The target is a winged helix-turn-helix transcriptional regulator from Crossiella.

Target sequence: MDEKDWQSMAAAARAMSGVWVPAVLFALSRSNGPLRFKQLVEQVRSADPEHGAPPDGRALYNSTLVQTLQIMERDGLVKREERVRTIPRVVTYELTESARKLIAVMGTVRDWRGLKQEDSPAGRVEWKSWR

Starting binder sequence: PPPPRRRLRRFSRRELRLYITFIRRLIFWIRFIQRRQRRRGAETEEEEEEEERRRRNKAILERILEQLYEARDNDDPEGQQRALEEFAEFLRNV

This is the structural model for those sequences.
């Protein structure tokens, strides 16, 4: 492995380190499209450990989810979209292609529209050789 | 000529914990999917292949995690690097 390979693996490990990251990934992976913040809060708060909630039972604060989403956006796992021409303004969140490929590592295929059908390299989480 | 000897990479405790957490989360997610599949049951041959692939992937990750723990506990930098190189190879081939 060269240094770029190590940096890519470390970046993936850092991206996956947040306490609520798995719950956000599962909530967005199951949705039929982008979710608004309140919808995402509801799904993440109702998650059990089987859906990525932390096993220690800690509560989710809205500020924690905001920070988690900001970090996930920075790391290329989540795409935030704002429609400025609507009233009220609509902000939505959805998984990036890189995040969907990361979840596909775990062998689930039924709800991953596009990943199985596209077979193309993907995304901004710079994992050199996901495939 | 023979390839140059690889440089031994040293990992801090923080770096090792980060990788261990990542591997443990992958194993947890595979277990989560396995439990969901057992409730529904496999309906097709394709679903059975996916279940077998998940079992193989979990076993590989559990072996790598065990190797990494052992190398950490023995203060064995070569063992740590080998385990993480196997993890990288796993991610390339999944």
């Amino acid at each position: 492995m060269d240094e770029k390979d190590w940096q890519s693996m470390a970046a993936a490990a850092r991206a996956m380190s947040g306490v609520w990251v798995p719950a956000v990934l599962f909530a967005l992976s199951r949705s039929n499209g982008p979710l608004r913040f309140k919808q995402l809060v509801e799904q993440v708060r109702s998650a059990d450990p089987e859906h990525g909630a932390p096993p220690d039972g800690r509560a989710l604060y809205n500020s924690t989810l905001v920070q988690t989403l900001q970090i996930m956006e920075r790391d290329g796992l989540v795409k935030r979209e704002e429609r400025v021409r609507t009233i009220p303004r609509v902000v939505t969140y959805e998984l990036t292609e890189s995040a969907r490929k990361l979840i596909a590592v775990m062998g689930t295929v039924r709800d991953w529209r596009g990943l199985k059908q596209e077979d193309s390299p993907a995304g901004r989480v710079e994992w050199k050789s996901w495939r | 000529p023979p390839p140059p000897r690889r440089r031994l990479r040293r990992f801090s405790r923080r770096e090792l914990r980060l990788y261990i957490t990542f591997i443990r989360r992958l194993i947890f997610w595979i277990r989560f999917i396995q439990r969901r599949q057992r409730r529904r049951g496999a309906e097709t041959e394709e679903e059975e292949e996916e279940e077998e692939r998940r079992r193989r992937n979990k076993a590989i990750l559990e072996r790598i995690l065990e190797q990494l723990y052992e190398a950490r506990d023995n203060d064995d930098p070569e063992g740590q690097q080998r385990a993480l190189e196997e993890f990288a190879e796993f991610l390339r081939n999944v």

Every structure and every effect on binding described here comes from a computer prediction, not a measurement.

## Step 1: R25A + R35W

What happens when R25A + R35W replaces two arginines in the binder's first helix? Computed binding goes down sharply. R25 hydrogen-bonds to the backbone of target M16 and G18 and lies against P22, all beyond alanine's reach. W35 trades a salt bridge with target E50 for contact with P121, and the binder shifts. Either loss could matter. The starting design remains the reference, the design each step builds on and is compared with.

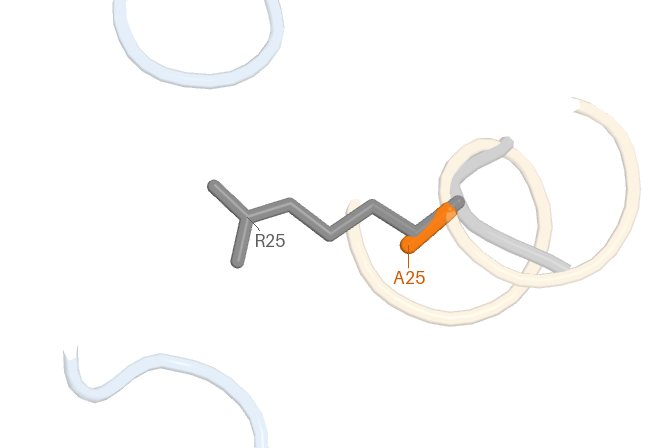
R25A with the old binder overlaid on the new pose, old side chain gray and new orange; target residues, blue in these close-ups, are too distant to appear. Dashes in these pictures mark polar contacts in a single prediction; the text goes by what most predictions agree on, which may be fewer bonds.

## Step 2: F22I + L84R

How does F22I + L84R, in the first and third helices, fare? The pair is disfavored by the calculation. The binder's F22 ring spans target A12, A13, M16 and L102, while the smaller isoleucine reaches only M9 and A13. R84 gives up leucine's contact with target W6, as do binder R9 and F11 in the shifted pose. Thinner nonpolar packing is the likely cost.

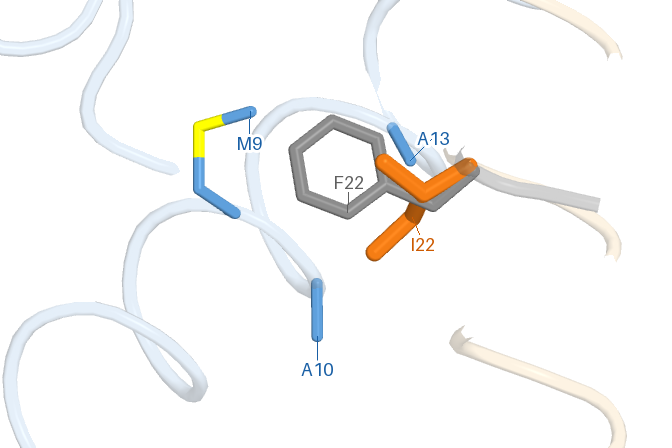
F22I near target M9, A10 and A13, with the old binder overlaid on the new pose.

## Step 3: F32S + L84P

Can the same two helices take F32S + L84P? This is predicted to be severely damaging. Serine loses the ring's contacts with target F26 and E50. P84 still touches target W6, but proline lacks the backbone NH that a helix needs, and nearby binder Q81 loses its own contact with W6. Either edit could be responsible.

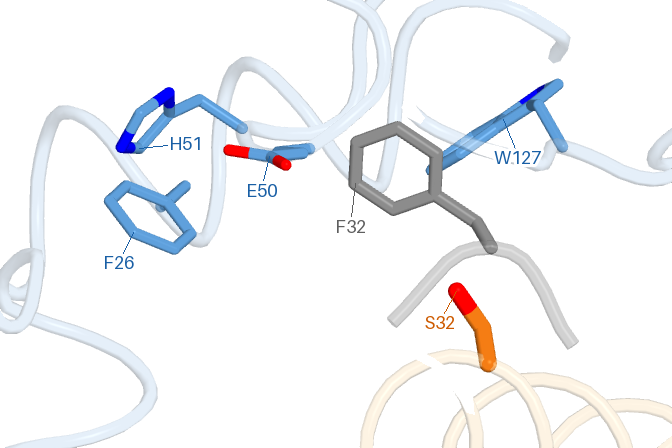
F32S with target F26, E50, H51 and W127.

## Step 4: F32G + N93S

What about F32G + N93S, which also alters the end of the binder's third helix? The combination is predicted to be beneficial and becomes the reference. Glycine only grazes target E50, and neither residue at 93 holds a contact. The binder resettles, with its L26 replacing I30 against target M106. The contacts do not explain the gain, but the ring at 32 appears dispensable, which points to proline as the likelier problem in step 3.

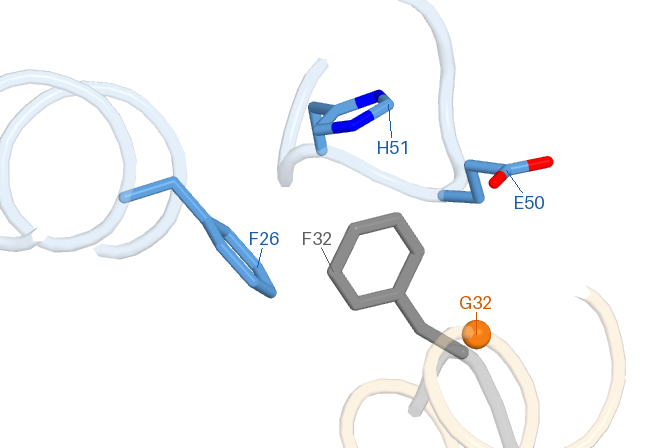
F32G with target F26, E50 and H51.

## Step 5: R9K + F11Y + E85L

Does the chemical resemblance in two of the edits of R9K + F11Y + E85L matter? The set is predicted to diminish binding greatly. In the binder's opening loop, K9 loses arginine's salt bridge to target E3 and its contact with W6, and Y11 scarcely reaches W6. In the third helix, L85 meets target M1 and W6 just as glutamate does. Looser packing around W6 may contribute, though no edit can be singled out.

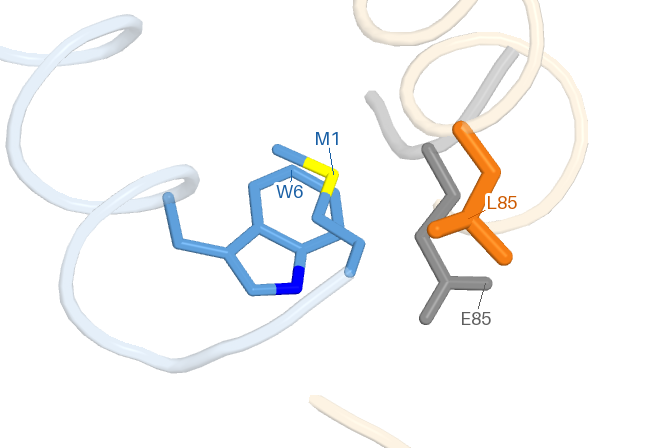
E85L with target M1 and W6.

## Step 6: R9M + F22Y

Where does R9M + F22Y lead? Computed binding falls. Binder M9 stays against target W6 but has no charge to pair with E3. Y22 keeps target A12, A13 and M16 while losing L102. Its added hydroxyl may suit this nonpolar patch poorly, although the loop edit clouds that inference.

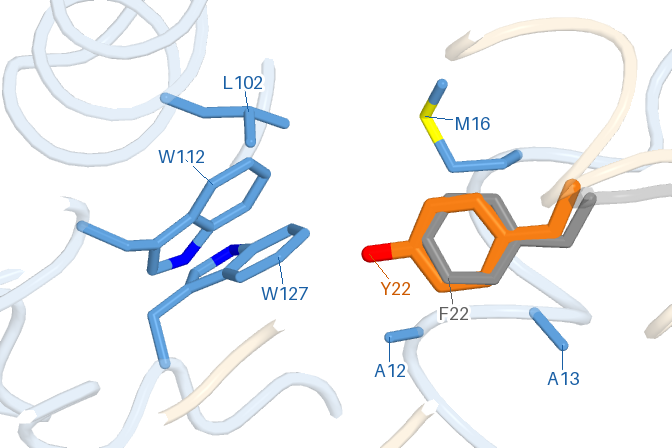
F22Y with target A12, A13, M16, L102, W112 and W127.

## Step 7: G32R + A88M + R92K

What follows from G32R + A88M + R92K, in the first and third helices? The trio is predicted to be advantageous and is carried forward as the reference. Unlike glycine, R32 reaches a target loop, hydrogen-bonding to the backbone of P49 and A53. M88 extends alanine's contacts with target M1 and M9 to D5 and W6, as a long, flexible side chain can. K92 replaces glancing contacts with a salt bridge to target D5 and a backbone hydrogen bond to K101. All three add contacts, so the credit cannot be divided.

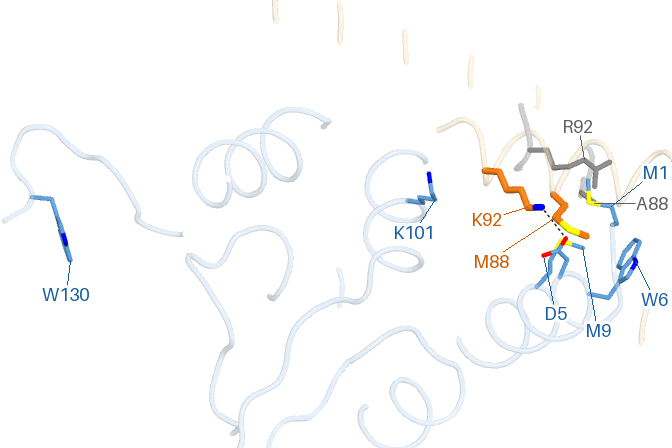
A88M and R92K with target M1, D5, W6, M9, K101 and W130.

## Step 8: L18P + F28L + R54H

How is L18P + F28L + R54H, spread over the first two helices, received? It is strongly disfavored by the calculation. P18 keeps target A13 but loses R14, and L28 gives up the ring's packing against target P55. H54, like the arginine, only brushes target M106 and G107. The pose shifts and binder R32 loses its bond to target P49. Proline straining the first helix is a plausible cause.

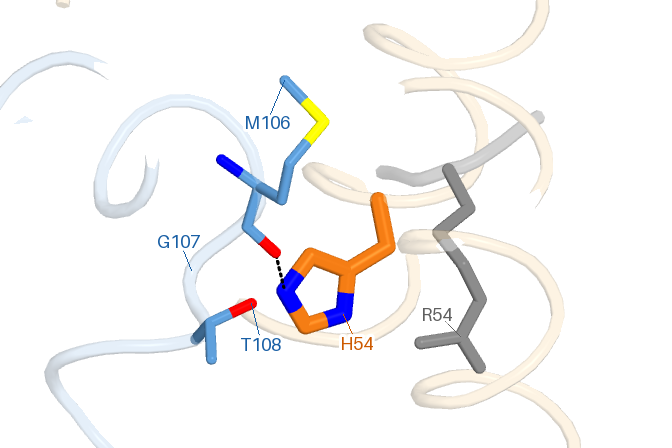
R54H with target M106, G107 and T108.

## Step 9: F22Y + E85Q + F87S

What does tyrosine do in new company, as F22Y + E85Q + F87S? These edits are predicted to be highly deleterious. Y22 retains the phenylalanine's target partners this time, including L102. In the third helix, however, Q85 lets go of target M1 and W6, and the small, polar S87 hardly reaches M9. Uncovering this nonpolar surface probably contributes.

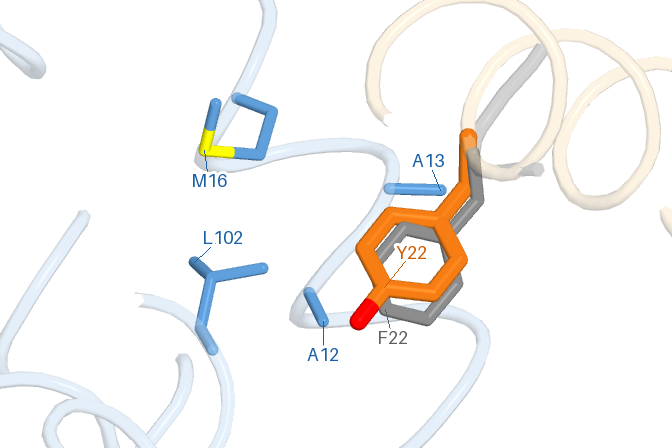
F22Y near target A12, A13, M16 and L102, with the old binder overlaid on the new pose.

## Step 10: R25K + I33F

And R25K + I33F, both in the first helix? The pair is predicted to boost binding and becomes the reference. K25 preserves arginine's hydrogen bond to the backbone of target M16. Isoleucine at 33 only skims the target, whereas phenylalanine settles against F26, M106, G107, T108 and W112. Binder R36 also gains a salt bridge to target E50, though R32 lets go of P49. The larger ring filling a partly aromatic hollow is the likeliest explanation, but it is not tested alone.

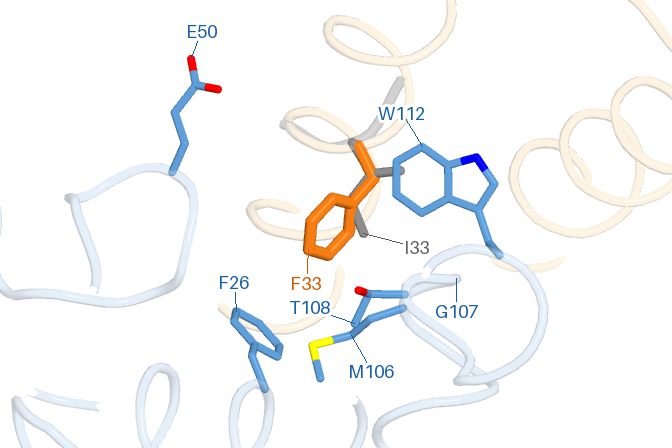
I33F near target F26, E50, M106, G107, T108 and W112, with the old binder overlaid on the new pose.

## Step 11: Q37L + E46A + E47A

What if Q37L + E46A + E47A makes the first two helices less polar? Computed binding goes down. L37 gains a contact, but with target D111, a charged partner ill suited to leucine. The two binder glutamates have little or no target contact to lose. The pose shifts and binder W29 leaves target F26, so the effect may be indirect.

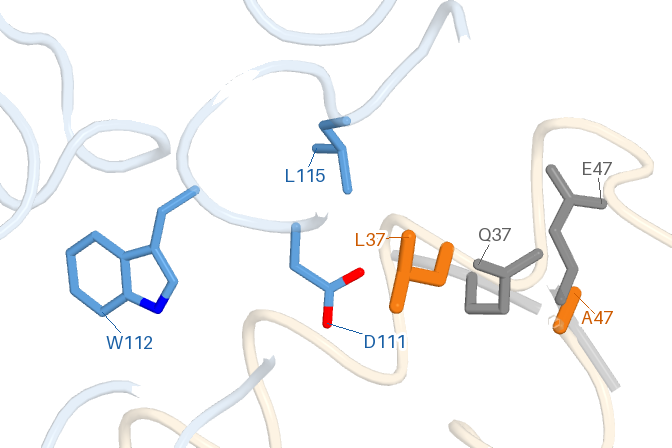
Q37L and E47A with target D111, W112 and L115.

## Step 12: I30F + Q81L + E85G

How does another first-helix ring fare, as part of I30F + Q81L + E85G? The set is predicted to be very damaging. I30 rests on target V105 and M106, but the bulkier phenylalanine only grazes M106. L81 keeps glutamine's contact with target W6, while G85 nearly loses both M1 and W6. A poorly fitting ring and a helix-loosening glycine are both suspects.

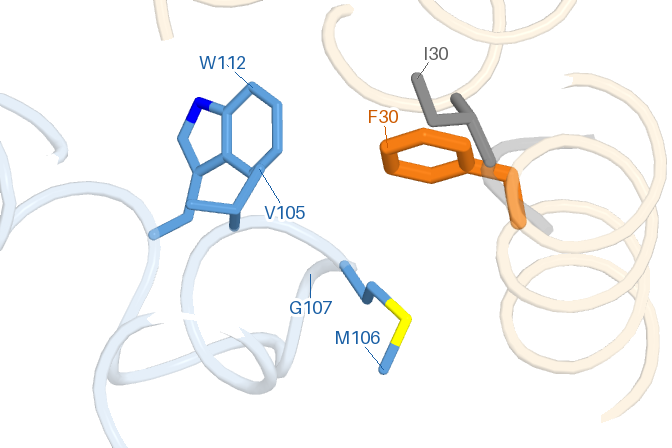
I30F with target V105, M106, G107 and W112.

## Step 13: F87W + F90Y + L91Y

What comes of enlarging three third-helix residues with F87W + F90Y + L91Y? Computed binding drops steeply. W87 still meets target M9, Y90 loosens its hold on V105, and Y91 packs more fully than leucine, against M9, L102 and V105. In the shifted pose, binder F33 loses target M106 and Q81 loses W6. The added bulk may pry other parts of the interface apart.

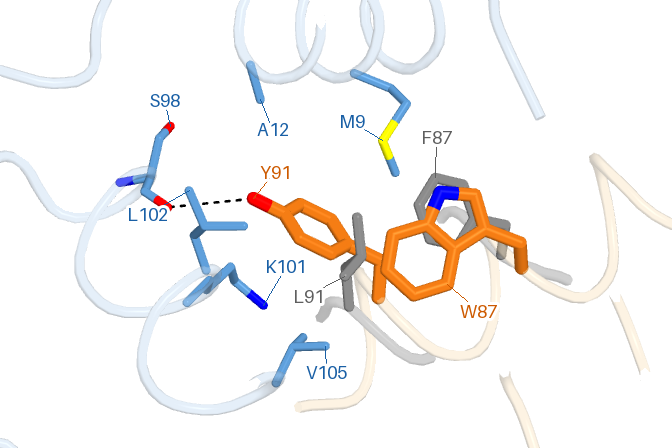
L91Y and F87W with target M9, A12, S98, K101, L102 and V105.

## Step 14: R9Y + E85K

Does R9Y + E85K, with its charge reversal, make a difference? It is predicted to be neutral, and the reference stays. Binder Y9 loses arginine's contacts with target E3 and W6, while K85 lies against target M1 and W6 as glutamate does. Unless the edits offset each other, the salt bridge to E3 is dispensable and either charge works at 85. That also weakens the case for blaming the lost bridge in steps 5 and 6.

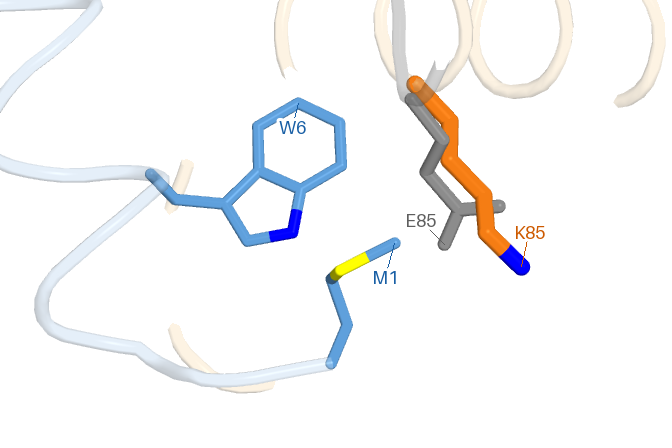
E85K with target M1 and W6.

## Step 15: W29Y + R36F

What is the effect of W29Y + R36F in the first helix? The calculation disfavors it. Y29 keeps tryptophan's contacts with target P22, F26, G52 and M106 but loses E50. F36 gives up arginine's salt bridge to E50 and its packing on target W112, merely brushing L115. Both edits withdraw from target E50, and either could carry the cost.

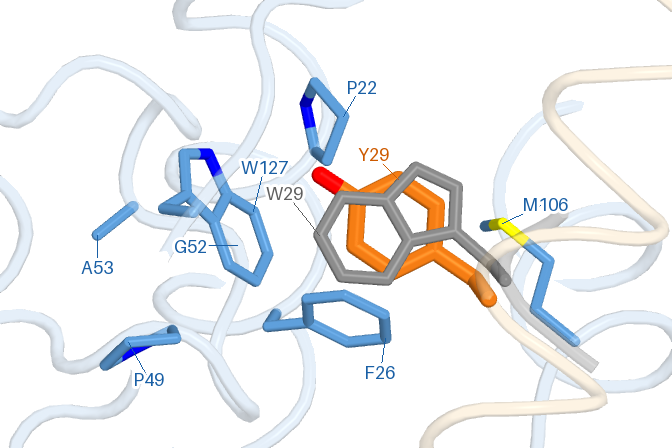
W29Y with target P22, F26, P49, G52, A53, M106 and W127.

## Step 16: W29Y + Q80A

What changes when the pairing is W29Y + Q80A? This too is predicted to diminish binding. Y29 again misses target E50, while neither residue at 80, in the third helix, holds a target contact. Tryptophan's broader ring system therefore seems preferable at 29, although an indirect effect of alanine remains possible.

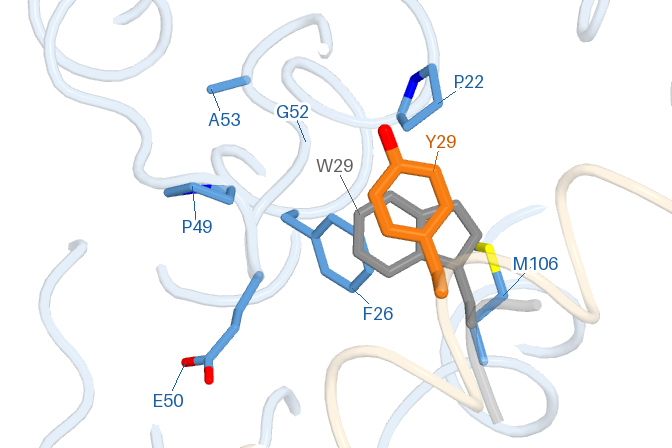
W29Y with target P22, F26, P49, E50, G52, A53 and M106.

## Step 17: R36F + E46A

How does R36F + E46A turn out, with W29 in place? It is predicted to be deleterious, so the reference is unchanged. F36 now packs against target E50, V109 and W112 but cannot form a salt bridge. Binder position 46 is marginal to the interface with either residue. The missing charge at 36 fits both this result and step 15, though E46A also appears in the disfavored step 11.

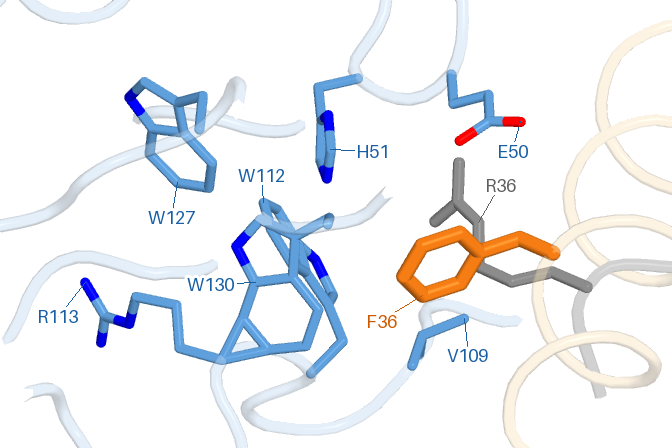
R36F with target E50, H51, V109, W112, R113, W127 and W130.

## What the predictions favor

The best design overall is the reference from step 10, carrying R25K + F32R + I33F + A88M + R92K + N93S. It is predicted to bind far better than the starting design, and its modelled interface is confident.

Final binder sequence: PPPPRRRLRRFSRRELRLYITFIRKLIFWIRRFQRRQRRRGAETEEEEEEEERRRRNKAILERILEQLYEARDNDDPEGQQRALEEFMEFLKSV

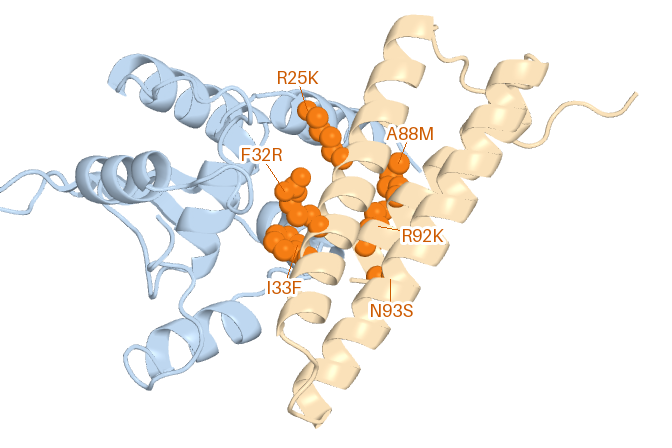
The final complex, with the target pale blue, the binder pale orange and side chains that differ from the start as orange spheres.

The predictions favor a broad nonpolar face on the binder's first helix. L18, Y19 and F22 cover the target helix around A13, W29 and F33 supply large rings near target F26 and M106, and a compact I30 rests on V105 and M106. Long, positive side chains suit the edges, with K25 reaching the backbone of target M16 and R36 and R39 pairing with target E50.

On the third helix, the predictions favor covering target M1, W6 and M9 with L84, F87 and M88, and placing K92 beside target D5. Position 85 appears to accept either charge on a long side chain, and the binder's R9 seems replaceable.

Designs fare worse in the calculation when they put proline in a helix, replace F22, W29 or R36, strip side chains from 85 or 87, or crowd larger rings into 30, 87, 90 and 91. Because every step combines edits, these preferences at single positions remain inferences.